# Shaping a minibinder against a DUF4258 protein

The target was a DUF4258 domain-containing protein from Armatimonas.

Target sequence: MVLQQCDVFSEMGFQKTVHFERRQVQRGIRDQVVILALKFGRRFYEKGGDRVFFLGRRQLPQGIAPQLADRAQGTAVVVSADGSLITTFRNPDFSKTLRHRQ

Starting binder: NEESEAEIERRYRRKLERVERLFDMLERRISEEDEYTAARFRRIIERLKRMERRGSPEEKRALLDSLDLYAIMIYYFL

Folding the sequences together gives this model.
């Protein structure tokens, strides 16, 4: 029986913020998708230690349910250096955006 | 040609201006619960502004991706 959602993020070394939860609601991004991004996402680092975890099509585990895969693909999670979950969004073209610097 | 020092300077300035515009929007909307994150962004932006004035082209080239990343972080924080 799952009793508390916040324990999962704490066990992973992260802490949700109220702002992060608001963006989850506004953007329809479920906790299970956030967890996938933190576990399997490609990491984009800034030198100060802030990170973006991005779930592209190559990051999703084999055998994932197709409906969950569709919902999860293209999800990014922004994490501060201290482990705070700052915001989350879906942009399937996120990695292309960083590669098109012009 | 895209590695010329002048081109690096122009790219850095353009990307920094975008980050600054997005942060100005954030500051106008900030709530009390967001002050910690906004203060972190402000410190980072001040560092990037000092780098524009004092950094070598090589240091600026190394920061072009960081500018893009912070623009994205601020945009989606809004």
């Amino acid at each position: 029986m799952v009793l508390q959602q916040c324990d999962v993020f704490s066990e992973m070394g992260f802490q949700k913020t109220v702002h992060f939860e608001r963006r989850q609601v506004q953007r329809g991004i479920r906790d299970q998708v956030v967890i996938l991004a933190l576990k399997f996402g490609r990491r984009f680092y800034e030198k100060g230690g802030d990170r973006v975890f991005f779930l592209g099509r190559r990051q999703l585990p084999q055998g994932i349910a197709p409906q969950l895969a569709d919902r999860a693909q293209g999800t990014a999670v922004v994490v501060s250096a201290d482990g705070s979950l700052i915001t989350t969004f879906r942009n399937p073209d996120f990695s292309k955006t960083l590669r098109h610097r012009q | 040609n895209e590695e010329s020092e002048a081109e690096i300077e122009r790219r850095y300035r353009r990307k920094l201006e975008r980050v600054e515009r997005l942060f100005d929007m954030l500051e106008r909307r900030i709530s009390e619960e967001d002050e910690y994150t906004a203060a972190r962004f402000r410190r980072i932006i001040e560092r990037l502004k000092r780098m524009e004035r004092r950094g070598s082209p090589e240091e600026k080239r190394a920061l072009l991706d960081s500018l893009d990343l912070y623009a994205i972080m601020i945009y989606y924080f809004l």

All structures and changes in binding described here came from computational prediction, and none was measured in the lab.

## The loop and helix 3

In round 1, predicted affinity for the E33D/L63Y variant fell relative to the reference, meaning the best design so far, here the starting binder. In the binder's loop, the shorter D33 kept the salt bridge to target R22. On helix 3, Y63 reached target K47, where leucine had made no lasting contact, but binder Y70 lost its hydrogen bond to target D50. Neither mutation could be blamed alone, and neither was kept.

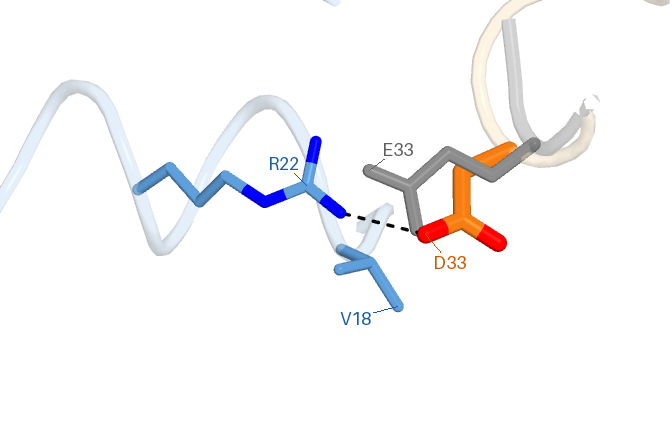
E33D beside target V18 and R22, with the old side chain in gray, the new one in orange and target residues in blue. Throughout, dashed lines are the polar contacts of just the one model drawn; the text counts only contacts that most of the models share.

In round 2, the D34L variant's modelled recognition of the target was far poorer than the reference's. Binder D34 had hydrogen-bonded to target H19, and with leucine there the binder could not be placed reliably. A purely hydrophobic side chain probably suited this polar loop badly.

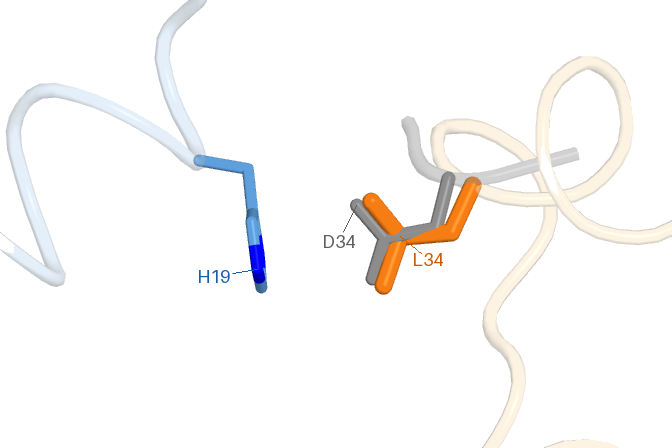
D34L beside target H19.

Round 3 tested S66N/L69I, and the predicted effect on binding was strongly unfavorable. Binder S66 had rested against target E46, and L69 against target F44, Y45 and V52. The variant had no dependable binding geometry, so either the larger amide or the altered branching could have been responsible.

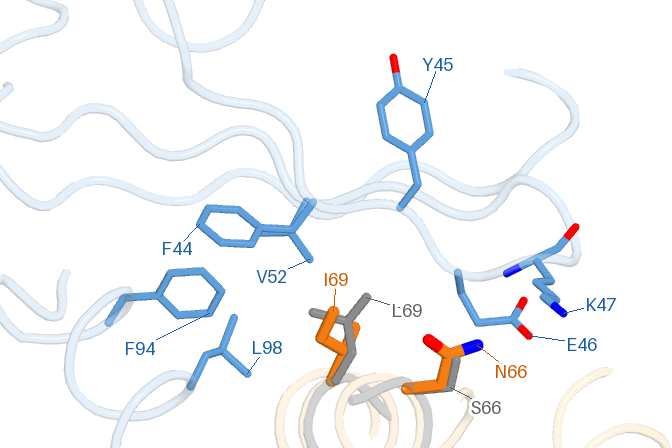
S66N/L69I overlaid on the reference pose, near target F44, Y45, E46 and V52.

## Helix 2 and its neighbors

L48Y, in round 4, seemed to diminish computed affinity. Leucine had made no stable target contact, whereas the tyrosine hydrogen-bonded to target E46. However, E46 lost its salt bridge to binder R47 and its hydrogen bond to binder Y70, suggesting that in this background the newcomer displaced existing partners.

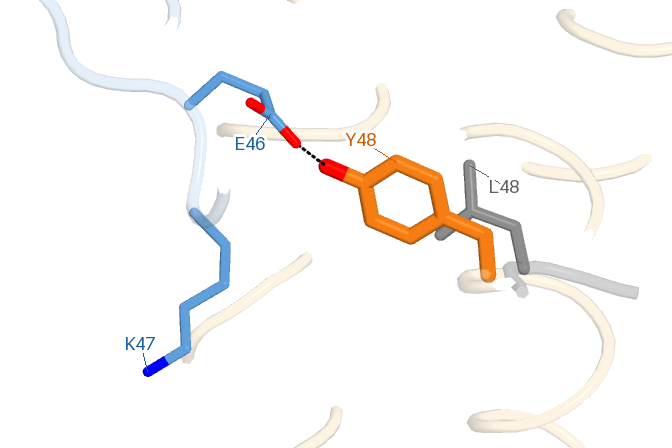
L48Y near target E46 and K47.

With R40H in round 5, predicted affinity dropped sharply. Binder R40 had formed a salt bridge with target D50 and leaned on target S80. Histidine still touched and hydrogen-bonded to D50, but being shorter and mostly uncharged, it was probably a poor substitute opposite a carboxylate.

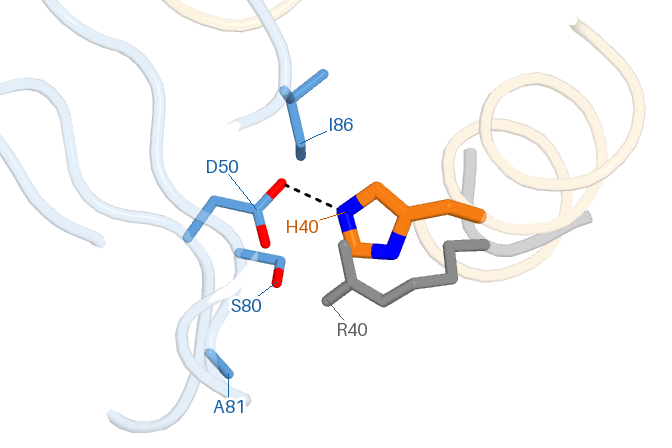
R40H with target D50, S80, A81 and I86.

For round 6's T37M/D68F variant, expected affinity fell far below the reference. Both original residues had only grazed the target. M37 now pressed against target I86, and F68 against target F94, T97 and L98. Yet the binder shifted, taking its I72 off target L98 and its M73 off target V52, so the added bulk may have disturbed the existing fit.

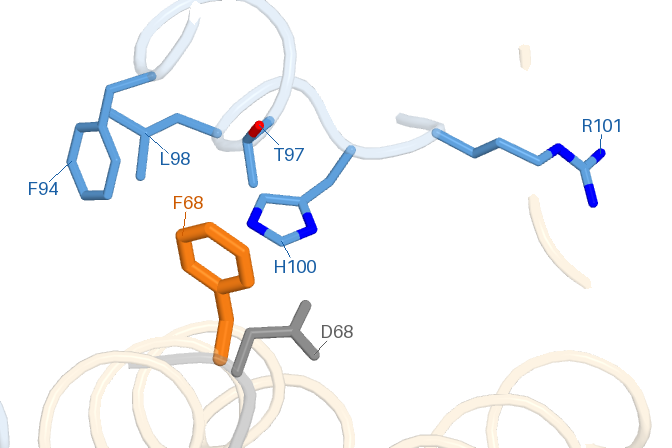
D68F near target F94, T97, L98 and R101.

## The far end of helix 3

In round 7, predicted recognition was much poorer with R47N/F77Q. Binder R47 had paired with target E46, while the F77 ring had lain against target H19 and I86. Removing the charge and the ring together left no trustworthy model of the complex. The starting binder remained the reference.

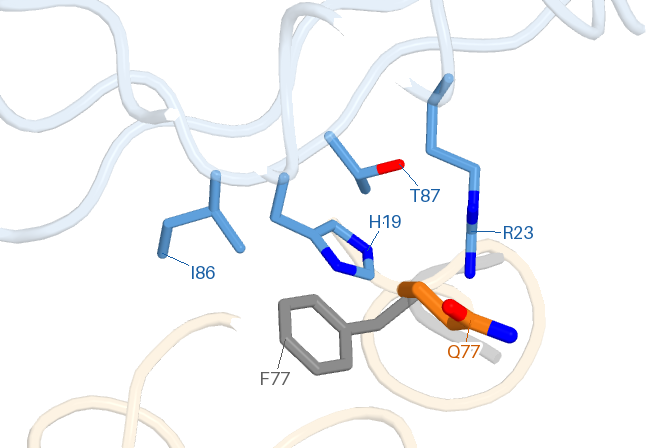
F77Q overlaid on the reference pose, with target H19, R23, I86 and T87.

Round 8 evaluated M73I, and the prediction was favorable. Methionine had stretched across target D50, R51, V52 and V78, whereas isoleucine confined itself to the valines. A compact, branched side chain plausibly matched this hydrophobic patch better than a long, flexible one. Although binder Y36 lost its hydrogen bond to target D82, M73I was carried forward.

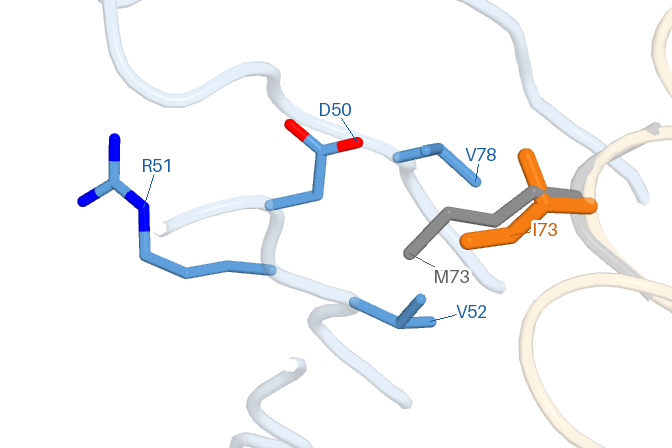
M73I with target D50, R51, V52 and V78.

F77A, in round 9, appeared to cut modelled affinity severely. Alanine kept the backbone hydrogen bond to target R23, but lost the one to target H19 along with the ring's packing. The backbone of binder Y76 also let go of target T87. In this background, the ring may have helped seat the end of the helix.

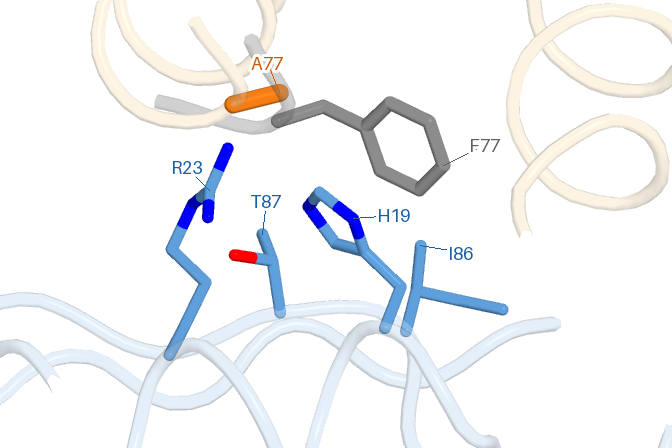
F77A with target H19, R23, I86 and T87.

When round 10 introduced E33F/I73L, predicted affinity plunged, and no credible complex emerged. E33F removed the charge that had paired with target R22, while I73L reshaped the side chain facing target V52 and V78. Their effects could not be separated.

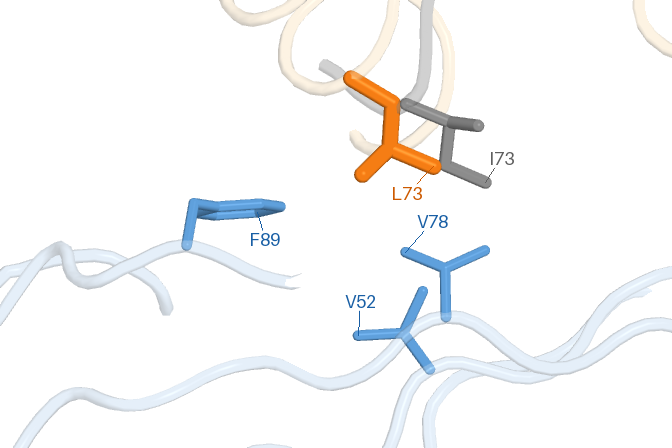
I73L near target V52, V78 and F89.

## Around target E46 and K47

In round 11, predicted affinity for the L48Y variant rose above the reference. Y48 again supplied a hydrogen bond to target E46 that leucine could not make, but this time binder R47 did not lose a salt bridge. Binder I44 also met target G48, L63 met target K47, and S66 hydrogen-bonded to the K47 backbone. Only M73I distinguished this background from round 4, so the tyrosine's value apparently depended on it. L48Y joined the reference.

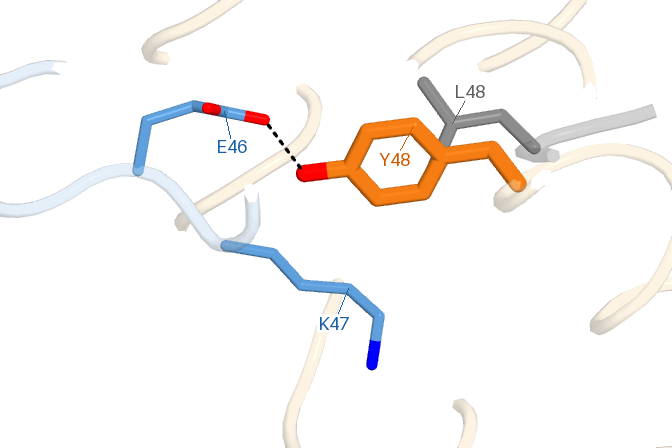
L48Y beside target E46 and K47.

With L63Y alone, in round 12, computed recognition was far poorer. Binder L63 had been resting against target K47, and the tyrosine variant had no reliable docking arrangement. The contacts did not reveal why.

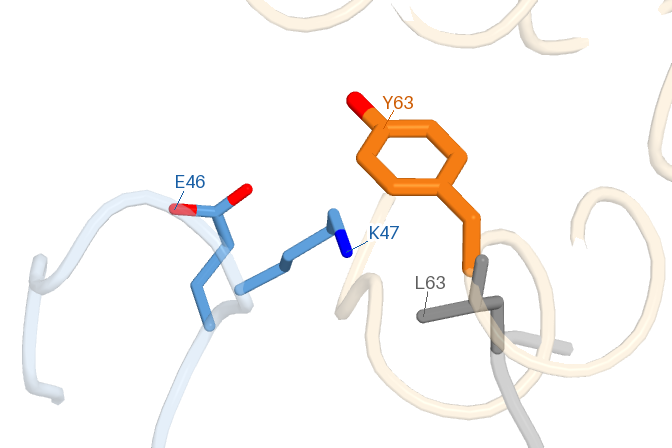
L63Y overlaid on the reference pose, near target E46 and K47.

Round 13 assessed K15W/D34Q/L63Y/S66Q, and the predicted effect was unfavorable. W15 reached target R99, where lysine had no persistent contact. Q34 kept the hydrogen bond to target H19, and Y63 stayed against target K47. Q66 retained serine's bond to the K47 backbone and added one to the backbone of target Y45. Binder I44 left target G48, but the otherwise richer contacts did not explain the decline.

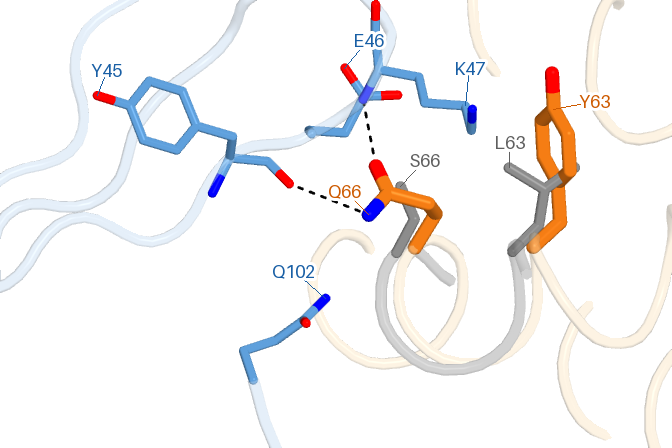
S66Q and L63Y with target Y45, E46, K47 and Q102.

## Along helix 3 to the tail

I73P, in round 14, seemed to reduce predicted affinity drastically. Binder I73 had nestled against target E46, V52 and V78, and the variant could not be docked with confidence. Proline lacks the backbone NH that a helix uses for hydrogen bonding, so it probably distorted helix 3.

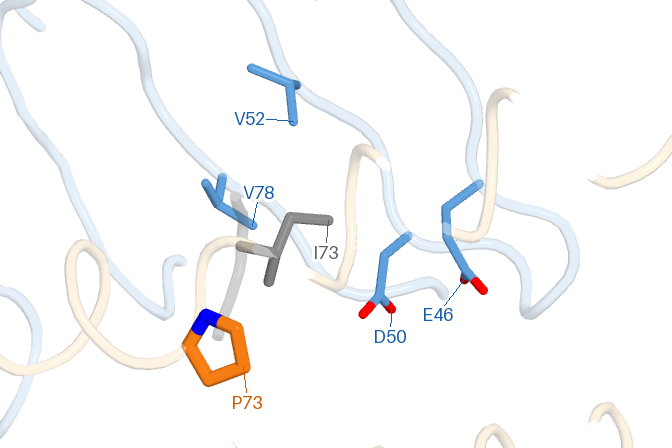
I73P overlaid on the reference pose, with target E46, D50, V52 and V78.

With A62D/L63Y/Y70L/F77A in round 15, predicted affinity climbed, and all four mutations were kept. D62 brought a negative charge just within reach of target K47. Y63 remained against that lysine, and L70 took over tyrosine's contact with target E46. A77 traded packing against target H19 for target T87 and, unlike in round 9, held its backbone hydrogen bonds to both target H19 and R23.

Elsewhere, binder Y36 gained contact with target T17 and hydrogen bonds to target D82 and S84, while binder D34 released H19 and binder L69 lost some packing. L63Y and F77A had each fared very badly alone, so the gain probably reflected a collective readjustment.

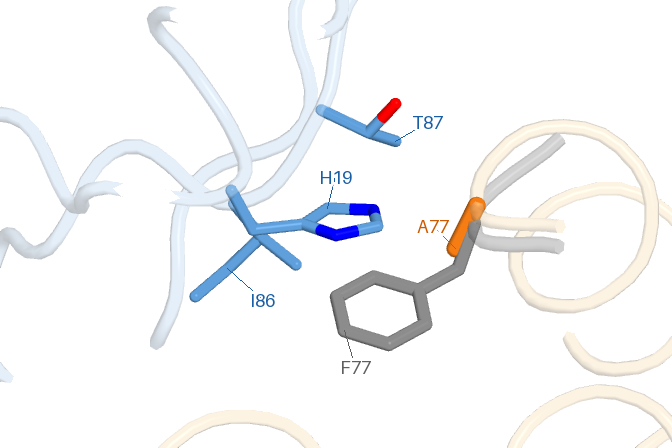
F77A beside target H19, I86 and T87.

For the L78Q variant in round 16, modelled affinity stayed about level, and the reference was unchanged. Either residue hydrogen-bonded to target R23 through its backbone, which likely explained why the side chain mattered little.

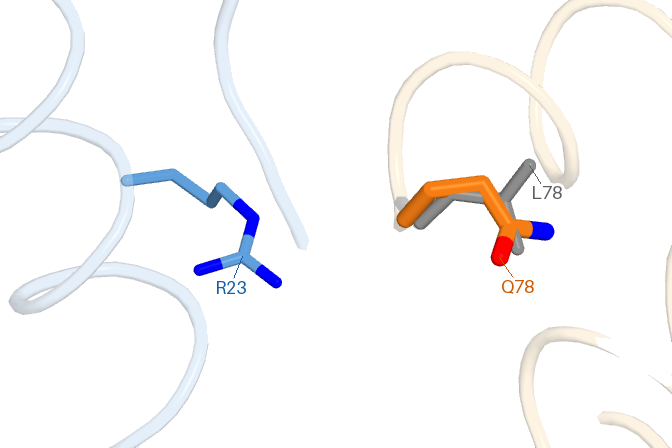
L78Q beside target R23.

In round 17, the Y48L/A77L variant's predicted recognition was far poorer. L48 gave up tyrosine's hydrogen bond and packing with target E46. L77 added packing against target H19 and I86 but lost the backbone bond to H19. The binder shifted, pulling its Y36 away from target T17 and S84. Either mutation could have driven the loss.

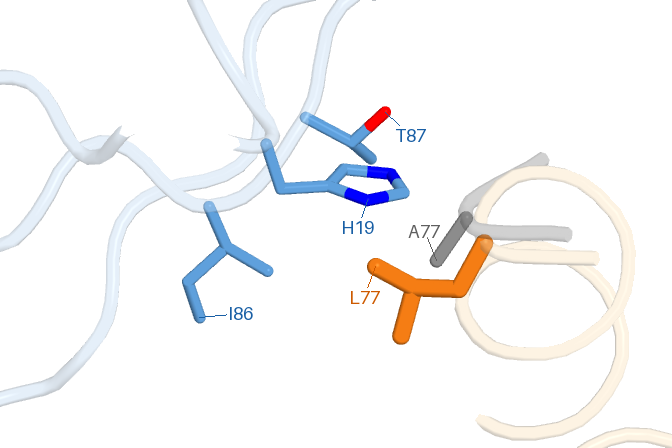
A77L with target H19, I86 and T87.

## The loop and the K47 contact

Round 18 examined E32P/E33D, and the computed verdict was favorable. Position 32 stayed clear of the target, and D33 gave up glutamate's salt bridge to target R22. Binder S31 hydrogen-bonded to R22 instead, while binder Y36 gained target I86 and lost target D82. Proline may have stiffened the loop in a useful shape, though its effect was not isolated. Both mutations entered the reference.

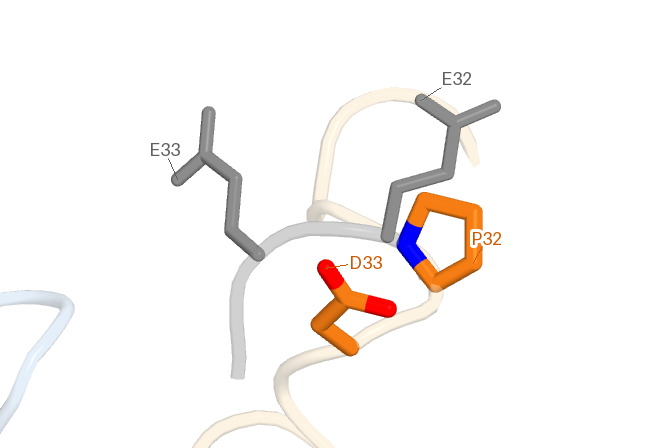
E32P/E33D with the old binder overlaid on the new pose, and no target residue close enough to draw.

Y63I, in round 19, appeared to lower predicted affinity and was not kept. Both side chains lay against target K47, and hydrogen bonds even formed elsewhere, so the contacts offered no clear explanation.

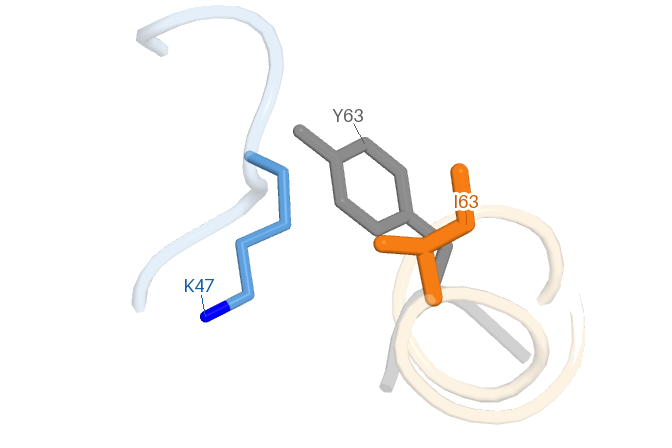
Y63I beside target K47.

## The whole interface

The best design came from round 18 and carried E32P/E33D/L48Y/A62D/L63Y/Y70L/M73I/F77A. It was predicted to bind far better than the starting binder, with a confidently modelled interface.

Final binder: NEESEAEIERRYRRKLERVERLFDMLERRISPDDEYTAARFRRIIERYKRMERRGSPEEKRDYLDSLDLLAIIIYYAL

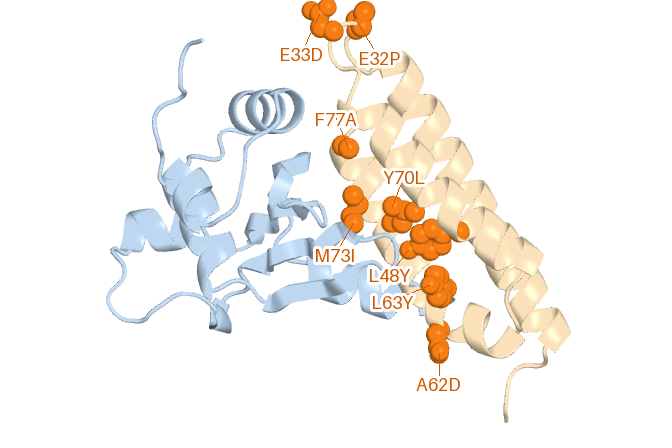
The final complex, with the target in pale blue, the binder in pale orange and side chains that differ from the start as orange spheres.

The predictions favored a hydrophobic face on binder helix 3, with L69 and I72 against target F94 and L98, a compact I73 against target V52 and V78, and Y76 against target F89. The backbone of binder residues 76 to 78 hydrogen-bonded to target H19, R23, R27 and T87. Position 78 tolerated a polar side chain, while alanine at 77 and tyrosine at 63 were favored only in combination with D62 and L70.

On helix 2, the models preferred a long, positive R40 opposite target D50 and, once I73 was present, a hydrogen-bonding Y48 opposite target E46. Aromatic Y36 covered target T17, S84 and I86, and a largely polar loop presented S31 to target R22.

The predictions argued against proline within helix 3, leucine at loop position 34, histidine at 40, and extra bulk at 37 and 68 together. Added contacts alone were a poor guide, and a mutation rejected in one background was sometimes favored once its neighbors had changed.